# Side-chain replacements in a minibinder for thioesterase PaaD

Target, thioesterase PaaD: MSTGSITAREMFDADQASQALGIEISELAPGSATVTVTVGETMVNGHGITHGGYVFLLADTAFALACNGYEDSAVAARADIRFLRPTRLGDTLTAVATEKARGGRSGIYDVTVRNGNTVVAEFRGDSRTITR

Starting binder, 72 residues: GSEEEFEKFLERLKENPLEDFLEMYNFFKEDFKEAIEEGDTEYYTEEQLKAFEELYERFKKENPEFFKLLEQ

Predicted complex (target, then binder):
């Protein structure tokens, strides 16, 4: 068990934004994380469609966990998302973060967000290590 | 040891299409330069940057088909 995995779990346990939305970890390892959320009434617009900001937040949570799976803490330096399909109230979304590259003080991570077997968003985040 | 680590890094990046490889390589090269300019010597030295750049040039020569689109 790596020290970073313990640190990432502790970071998540203190994450009130994720806790308020009901985001759950289903897998966690250095450079990798899987999280889920069920779309609730506070996350949708007047048409019952999930606001993109919550899809982004789910992906960002997976990214943060993946890059904080090492001894040093890391933060997002840059992130972008492509929204591919809408999601709706009651959908259960799964975000899987995978490390593409890590070197020195930086890393690049891709996160795929799925609704069942359907990809609904693709996210890329760049991390920066901030711990001494 | 750094040459072996850099070579493994580039081989891992080569698993991606050339355009993504170049984007990621350039990201890390520029991050390396910025860290040195900022005085972040924990991870980065001028010698290591030079070695990384020299290995990249050798890597290009050793992988001509992967880099074929750079020849226009």
């Amino acid at each position: 068990m790596s020290t970073g995995s313990i640190t990432a779990r502790e970071m998540f346990d203190a994450d009130q934004a994720s806790q308020a939305l009901g985001i759950e970890i289903s897998e966690l390892a250095p450079g990798s994380a899987t999280v889920t959320v069920t779309v609730g009434e506070t996350m949708v617009n007047g048409h019952g469609i999930t606001h993109g900001g919550y899809v982004f937040l789910l992906a960002d949570t997976a990214f943060a966990l993946a890059c904080n799976g090492y001894e040093d803490s890391a933060v997002a330096a840059r992130a972008d998302i492509r929204f591919l399909r809408p999601t709706r109230l009651g959908d259960t979304l799964t975000a899987v973060a995978t490390e593409k590259a890590r070197g020195g003080r930086s890393g690049i991570y891709d996160v795929t967000v799925r609704n069942g077997n359907t990809v609904v968003a693709e996210f890329r985040g760049d991390s920066r290590t901030i711990t001494r | 040891g750094s040459e072996e680590e850099f070579e493994k890094f580039l081989e891992r990046l080569k698993e991606n299409p050339l355009e993504d490889f170049l984007e990621m390589y350039n990201f890390f090269k520029e991050d390396f330069k910025e860290a040195i300019e900022e005085g972040d010597t924990e991870y980065y030295t001028e010698e290591q940057l030079k070695a990384f750049e020299e290995l990249y040039e050798r890597f290009k020569k050793e992988n001509p088909e992967f880099f074929k689109l750079l020849e226009q």

The site on PaaD is a patch of strands running from E99 to I108, with a loop at G104 and R105, and with R124, D126 and R128 alongside. The helical binder meets it mainly through helix 2.

All structures and effects here come from computation, not experiment. Each candidate is compared with the reference, the best design so far. Replacements are always in the binder.

## E23->R and D31->F

Q: In helix 2, E23 grazes target R124, while D31 forms salt bridges with target R105 and R128 and a hydrogen bond with S106. Where does this candidate rank?

A: Far below the reference in predicted binding, with no reliable pose. Removing acids beside target arginines probably costs attraction, though either replacement could be responsible.

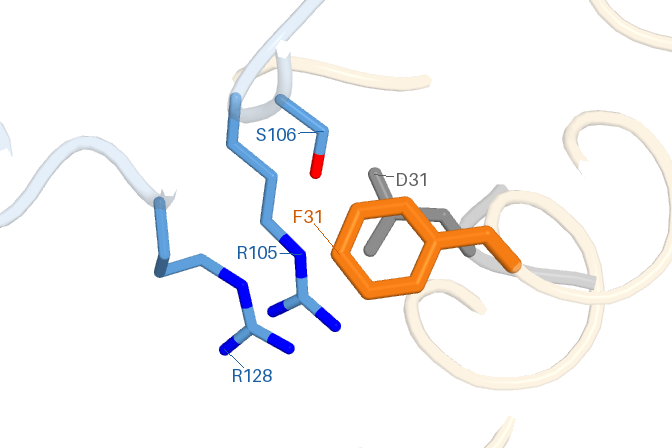
D31->F overlaid on the earlier pose near target R105, S106 and R128, with the old side chain gray, the new one orange and target residues blue. Only one of the repeated predictions is pictured each time, with dashes for its possible hydrogen bonds; the text goes by what most predictions agree on, which may be fewer bonds.

## F9->Y and R12->M

Q: In helix 1, F9 rests on target A101, and R12 holds target E99 by a salt bridge and a backbone hydrogen bond. What happens to binding?

A: It is predicted to be severely impaired, and the placement becomes uncertain. Methionine cannot make those polar bonds, and tyrosine's hydroxyl may suit the alanine surface poorly.

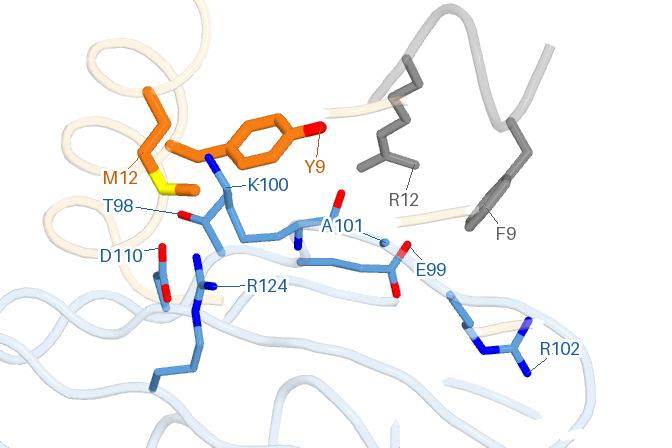
F9->Y and R12->M overlaid on the earlier pose near target E99, K100, A101 and R102.

## F28->I and E34->D

Q: In helix 2, F28 covers target A101 to G103 and S106 to I108, while E34 brushes R105 and R128. Can I order this without risking binding?

A: No, predicted binding drops steeply and no convincing pose emerges. Isoleucine probably cannot cover the shallow surface as a flat ring does, although E34->D may contribute.

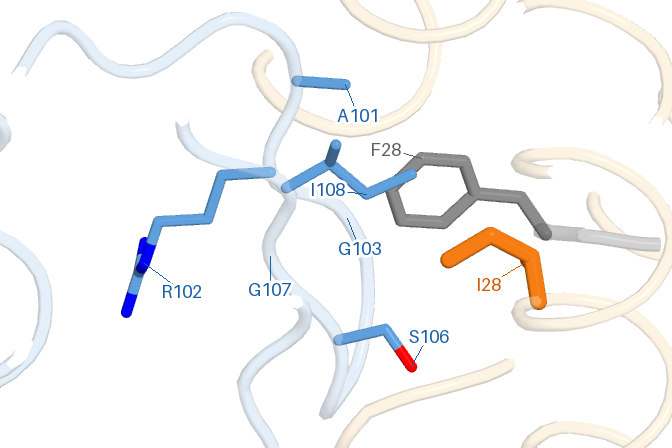
F28->I beside target A101 to G103 and S106 to I108.

## D20->M and Y43->F

Q: D20 in helix 2 pairs with target R124. Loop residue Y43 lies on target G104 and hydrogen-bonds to D72. Would these replacements disrupt binding?

A: Yes, badly in the prediction, leaving no trustworthy pose. Each removes a polar group that had a partner, so either loss could matter.

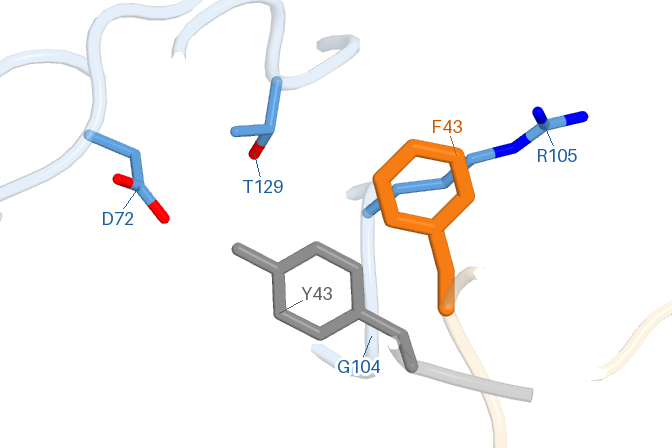
Y43->F overlaid on the earlier pose near target D72, G104 and R105.

## K8->R and E37->A

Q: Neither K8 in helix 1 nor E37 in helix 2 has a lasting target contact. Which binds more tightly, candidate or reference?

A: The candidate, by prediction, so it becomes the reference. Neither new side chain contacts the target steadily. Binder F9 gains packing on target R102 and G103, but other contacts disappear, and the gain has no clear explanation.

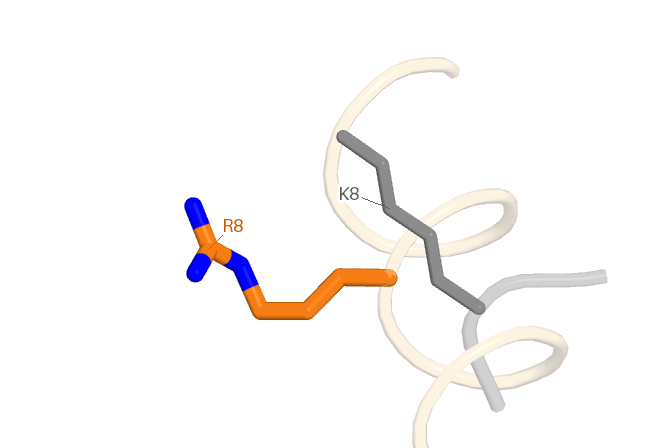
K8->R with the old binder overlaid on the new pose and no target residue close enough to draw.

## E5->D and Y43->Q

Q: E5 in helix 1 has no regular partner, while Y43 now lies against target G104 and R105. Does this pair help or hurt?

A: It hurts predicted binding greatly, and the pose is unresolved. Glutamine may miss the ring's packing. Both Y43 replacements have fared poorly, hinting that the whole tyrosine matters, but neither is tested alone.

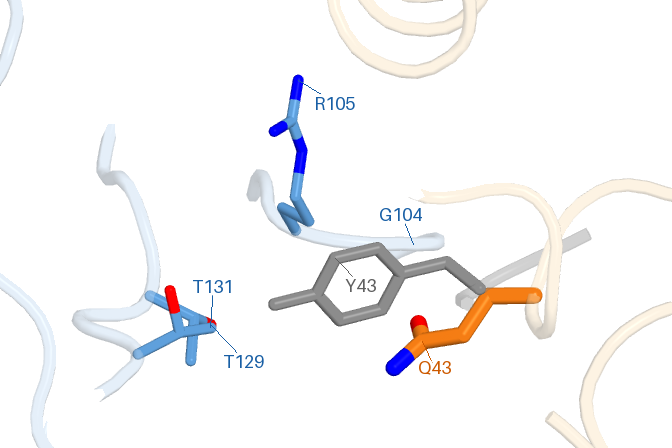
Y43->Q near target G104, R105, T129 and T131.

## R12->Q

Q: In the current reference, R12 hydrogen-bonds to the backbone of target E99. How does glutamine rank?

A: Above the reference in predicted binding, and it is carried forward. Q12 hydrogen-bonds to target E99 and the R102 backbone, and packs against K100 and A101. A shorter, neutral amide, able to donate and accept hydrogen bonds, seems to fit this strand better.

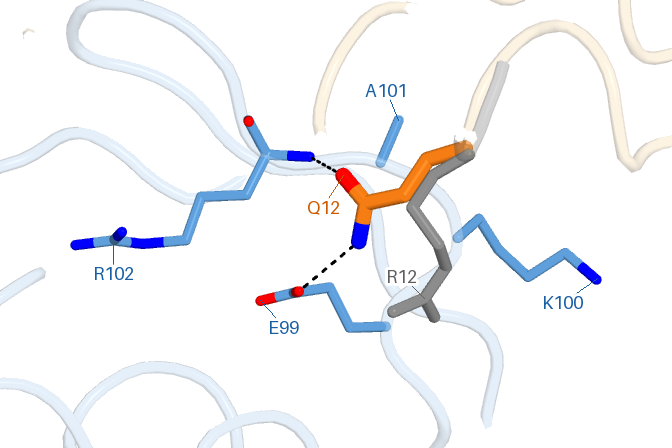
R12->Q beside target E99, K100, A101 and R102.

## M24->F and R58->E

Q: M24 in helix 2 sits against target K100 and I108. R58 in helix 3 has no steady contact. How does binding respond?

A: It is predicted to improve, and both replacements join the reference. F24 keeps those contacts and also reaches target R124, while E58 stays unengaged. The broader ring is the likelier cause, though extra negative charge could also suit this basic site.

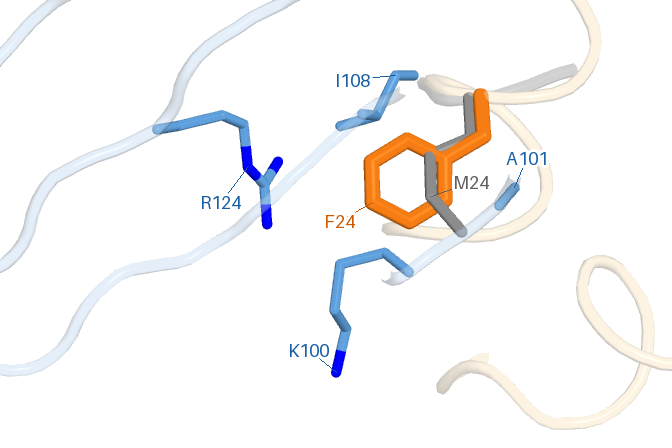
M24->F among target K100, A101, I108 and R124.

## N16->L and A51->E

Q: Loop residue N16 hydrogen-bonds to the backbone of target K100, while A51 in helix 3 has no lasting contact. Is this a safe order?

A: Yes, predicted binding holds steady, and the reference stays. L16 only grazes K100, and E51 finds no partner. Added packing by binder Q12 and F24 may offset the lost bond.

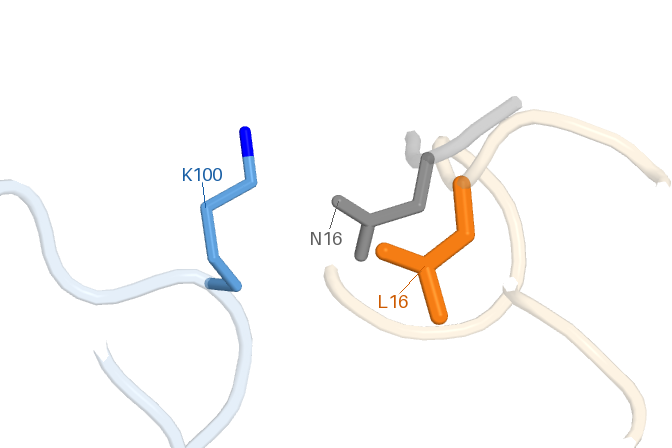
N16->L beside target K100.

## R8->D and F24->L

Q: R8 now forms a salt bridge with target E99, and F24 touches target K100, I108 and R124. Would this pair disrupt binding?

A: Yes, predicted binding weakens. D8 loses E99, L24 no longer reaches R124, and binder D20 switches from R124 to K100. Both the charge reversal and the smaller side chain plausibly contribute.

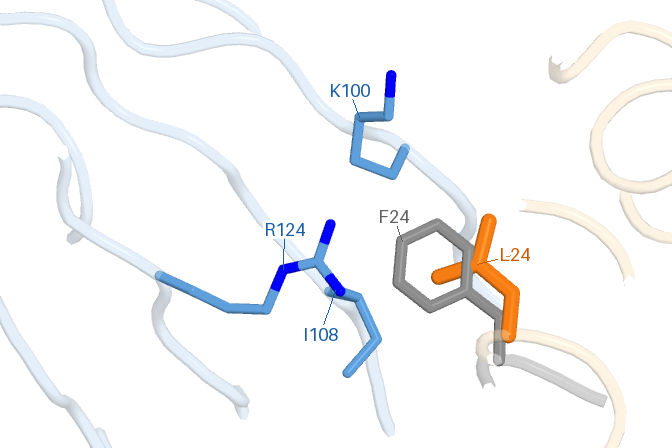
F24->L among target K100, I108 and R124.

## Q12->R and Y56->F

Q: Q12 engages target E99, A101 and the R102 backbone, while Y56 in helix 3 has no steady contact. Which design binds more tightly?

A: The reference, by a wide predicted margin. R12 makes a salt bridge with E99 but gives up A101 and R102, and binder F32 and Y44 lose contacts at target G103 and G104. This fits the earlier preference for glutamine, although F56, still without a target partner, may add to the loss.

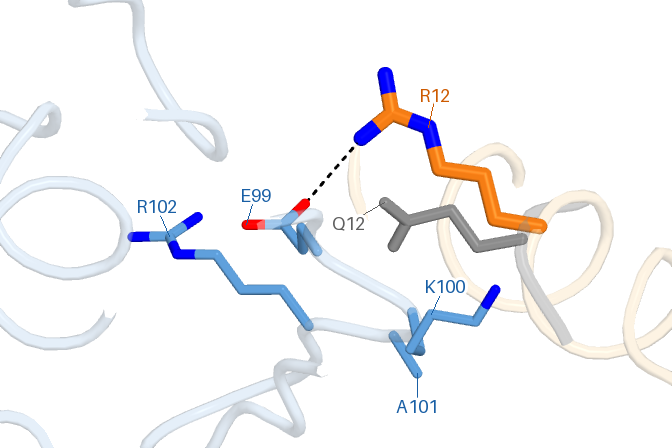
Q12->R beside target E99, K100, A101 and R102.

## F32->M and E38->R

Q: In helix 2, F32 rests on target G103, and E38 bridges to target R105 and R128. Help or harm?

A: Harm, according to the prediction. M32 loses G103, and R38 brings positive charge close to those arginines. Binder D31, A35 and D40 also lose contacts with R105. Repulsion is a likely cause, possibly compounded by the missing ring.

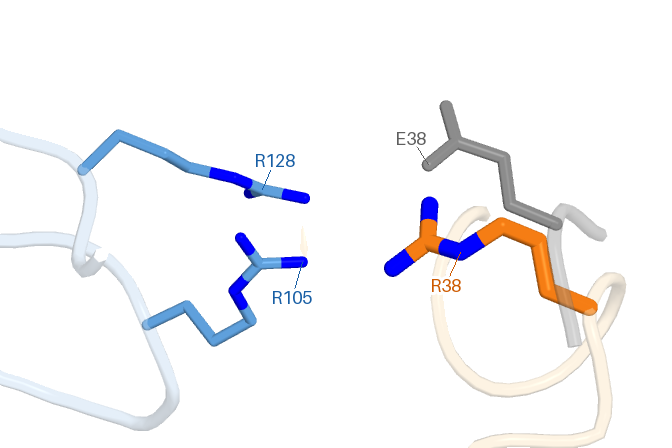
E38->R near target R105 and R128.

## R8->Y and F32->L

Q: R8 pairs with target E99, and F32 covers target G103. Where does this candidate place?

A: Below the reference in predicted binding. Y8 hardly reaches E99, L32 loses G103, and binder Y44 loses its hold on G103 and G104. The salt bridge, the ring's packing or both may be missed.

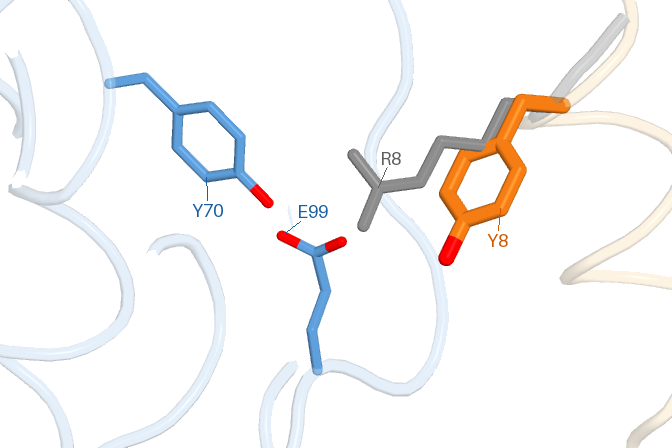
R8->Y near target Y70 and E99.

## P17->S

Q: P17 sits in the loop before helix 2, without a steady target contact. What does serine do to binding?

A: Predicted binding is essentially unchanged, and the reference stays. S17 has no partner either, which probably explains the tolerance.

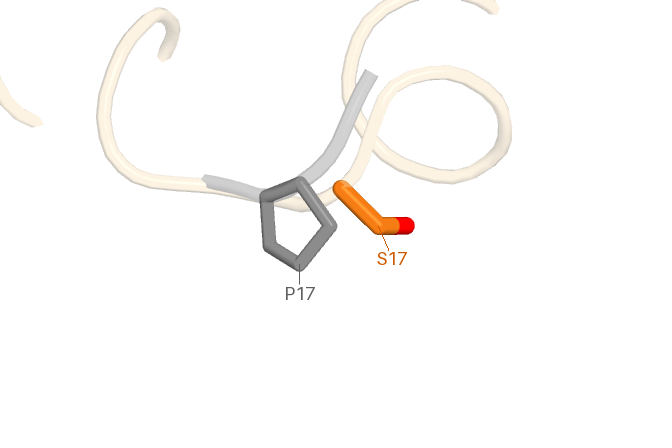
P17->S, with no target residue near enough to draw.

## L13->M

Q: L13 in helix 1 leans on target A101. Can I order methionine without losing binding?

A: Yes, binding is expected to hold, though L13 is retained. M13 only skims A101, and binder Y44 loses contacts. Binder F9 gains packing on A101, perhaps compensating.

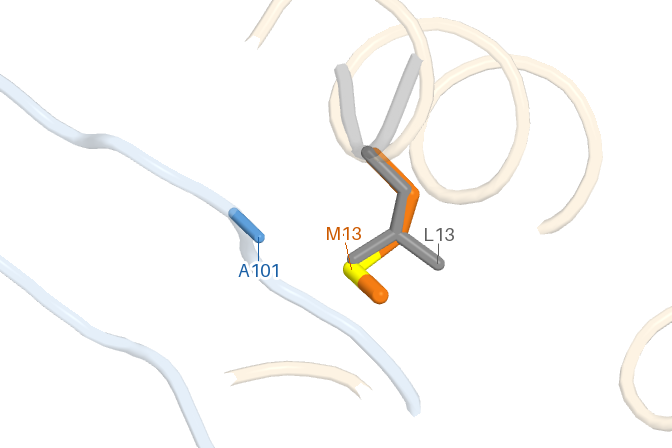
L13->M beside target A101.

## N16->L

Q: N16 hydrogen-bonds to the target K100 backbone. Would leucine alone disrupt binding?

A: No, modelled binding looks undisturbed, and the reference remains. L16 packs against K100, so nonpolar contact apparently substitutes for the bond. This also suggests that A51->E had little effect earlier.

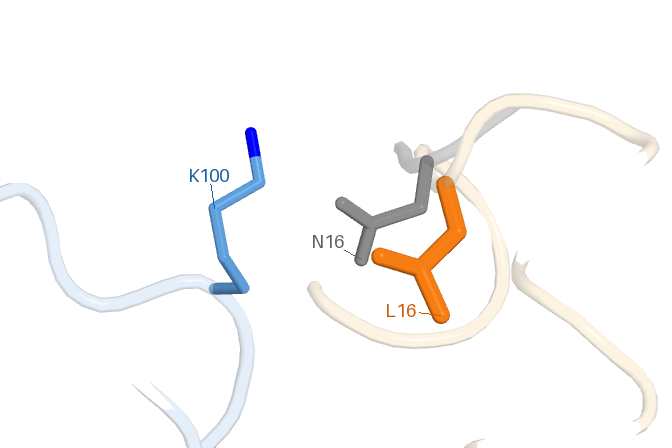
N16->L next to target K100.

## F27->I and E38->F

Q: F27 in helix 2 spans target S106, I108 and D126, while E38 pairs with target R105 and R128. Does the candidate or the reference bind more tightly?

A: The reference is predicted to be far tighter. I27 keeps only I108, F38 has no steady contact, and binder D31 and A35 lose R105. Reduced coverage and lost charge pairing probably both matter.

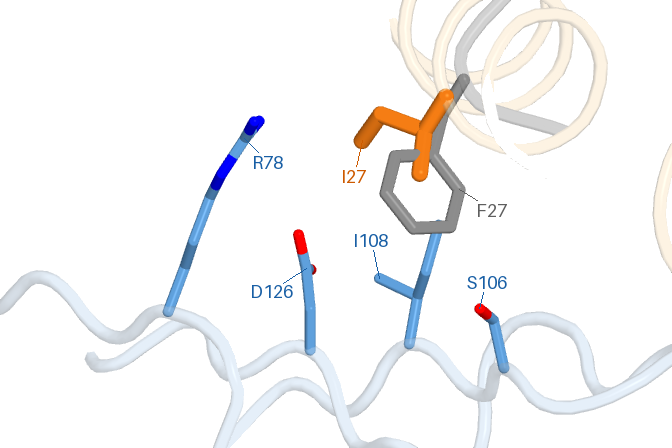
F27->I near target R78, S106, I108 and D126.

## The resulting design

The best design carries K8->R, R12->Q, M24->F, E37->A and R58->E. Its predicted binding is far better than the starting binder's, with a confidently modelled interface.

Final binder: GSEEEFERFLEQLKENPLEDFLEFYNFFKEDFKEAIAEGDTEYYTEEQLKAFEELYEEFKKENPEFFKLLEQ

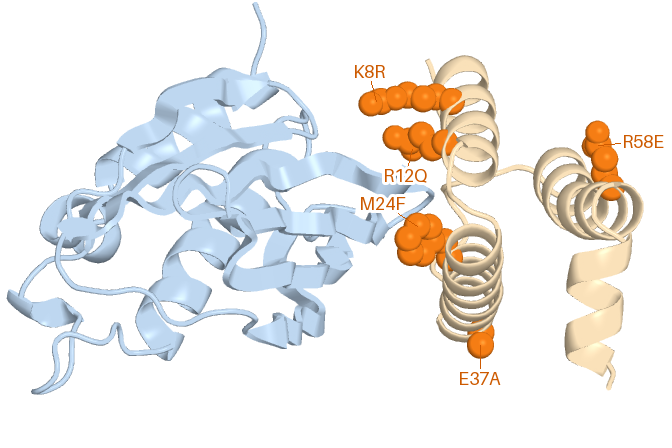
The final complex, with the target pale blue, the binder pale orange and side chains that differ from the start as orange spheres.

## What PaaD wants from a binder

The predictions favor an aromatic center: binder F24, F27, F28 and F32 spread across the target surface from K100 to I108, with Y43 and Y44 against the loop around G104. They favor acids around it, with binder D20 and E23 facing target R124, D31, E38 and D40 facing R105, and E38 also reaching R128.

Along the target's E99 to R102 strand, glutamine at binder position 12 has the clearest support, accompanied by R8 for charge pairing and F9 for packing. Positions 13, 16 and 17 tolerate the replacements tried.

The predictions argue against trading the central rings for aliphatic side chains, removing the acids, or placing positive charge beside the target's arginines. Those warnings come from paired replacements, so each position's share remains an inference.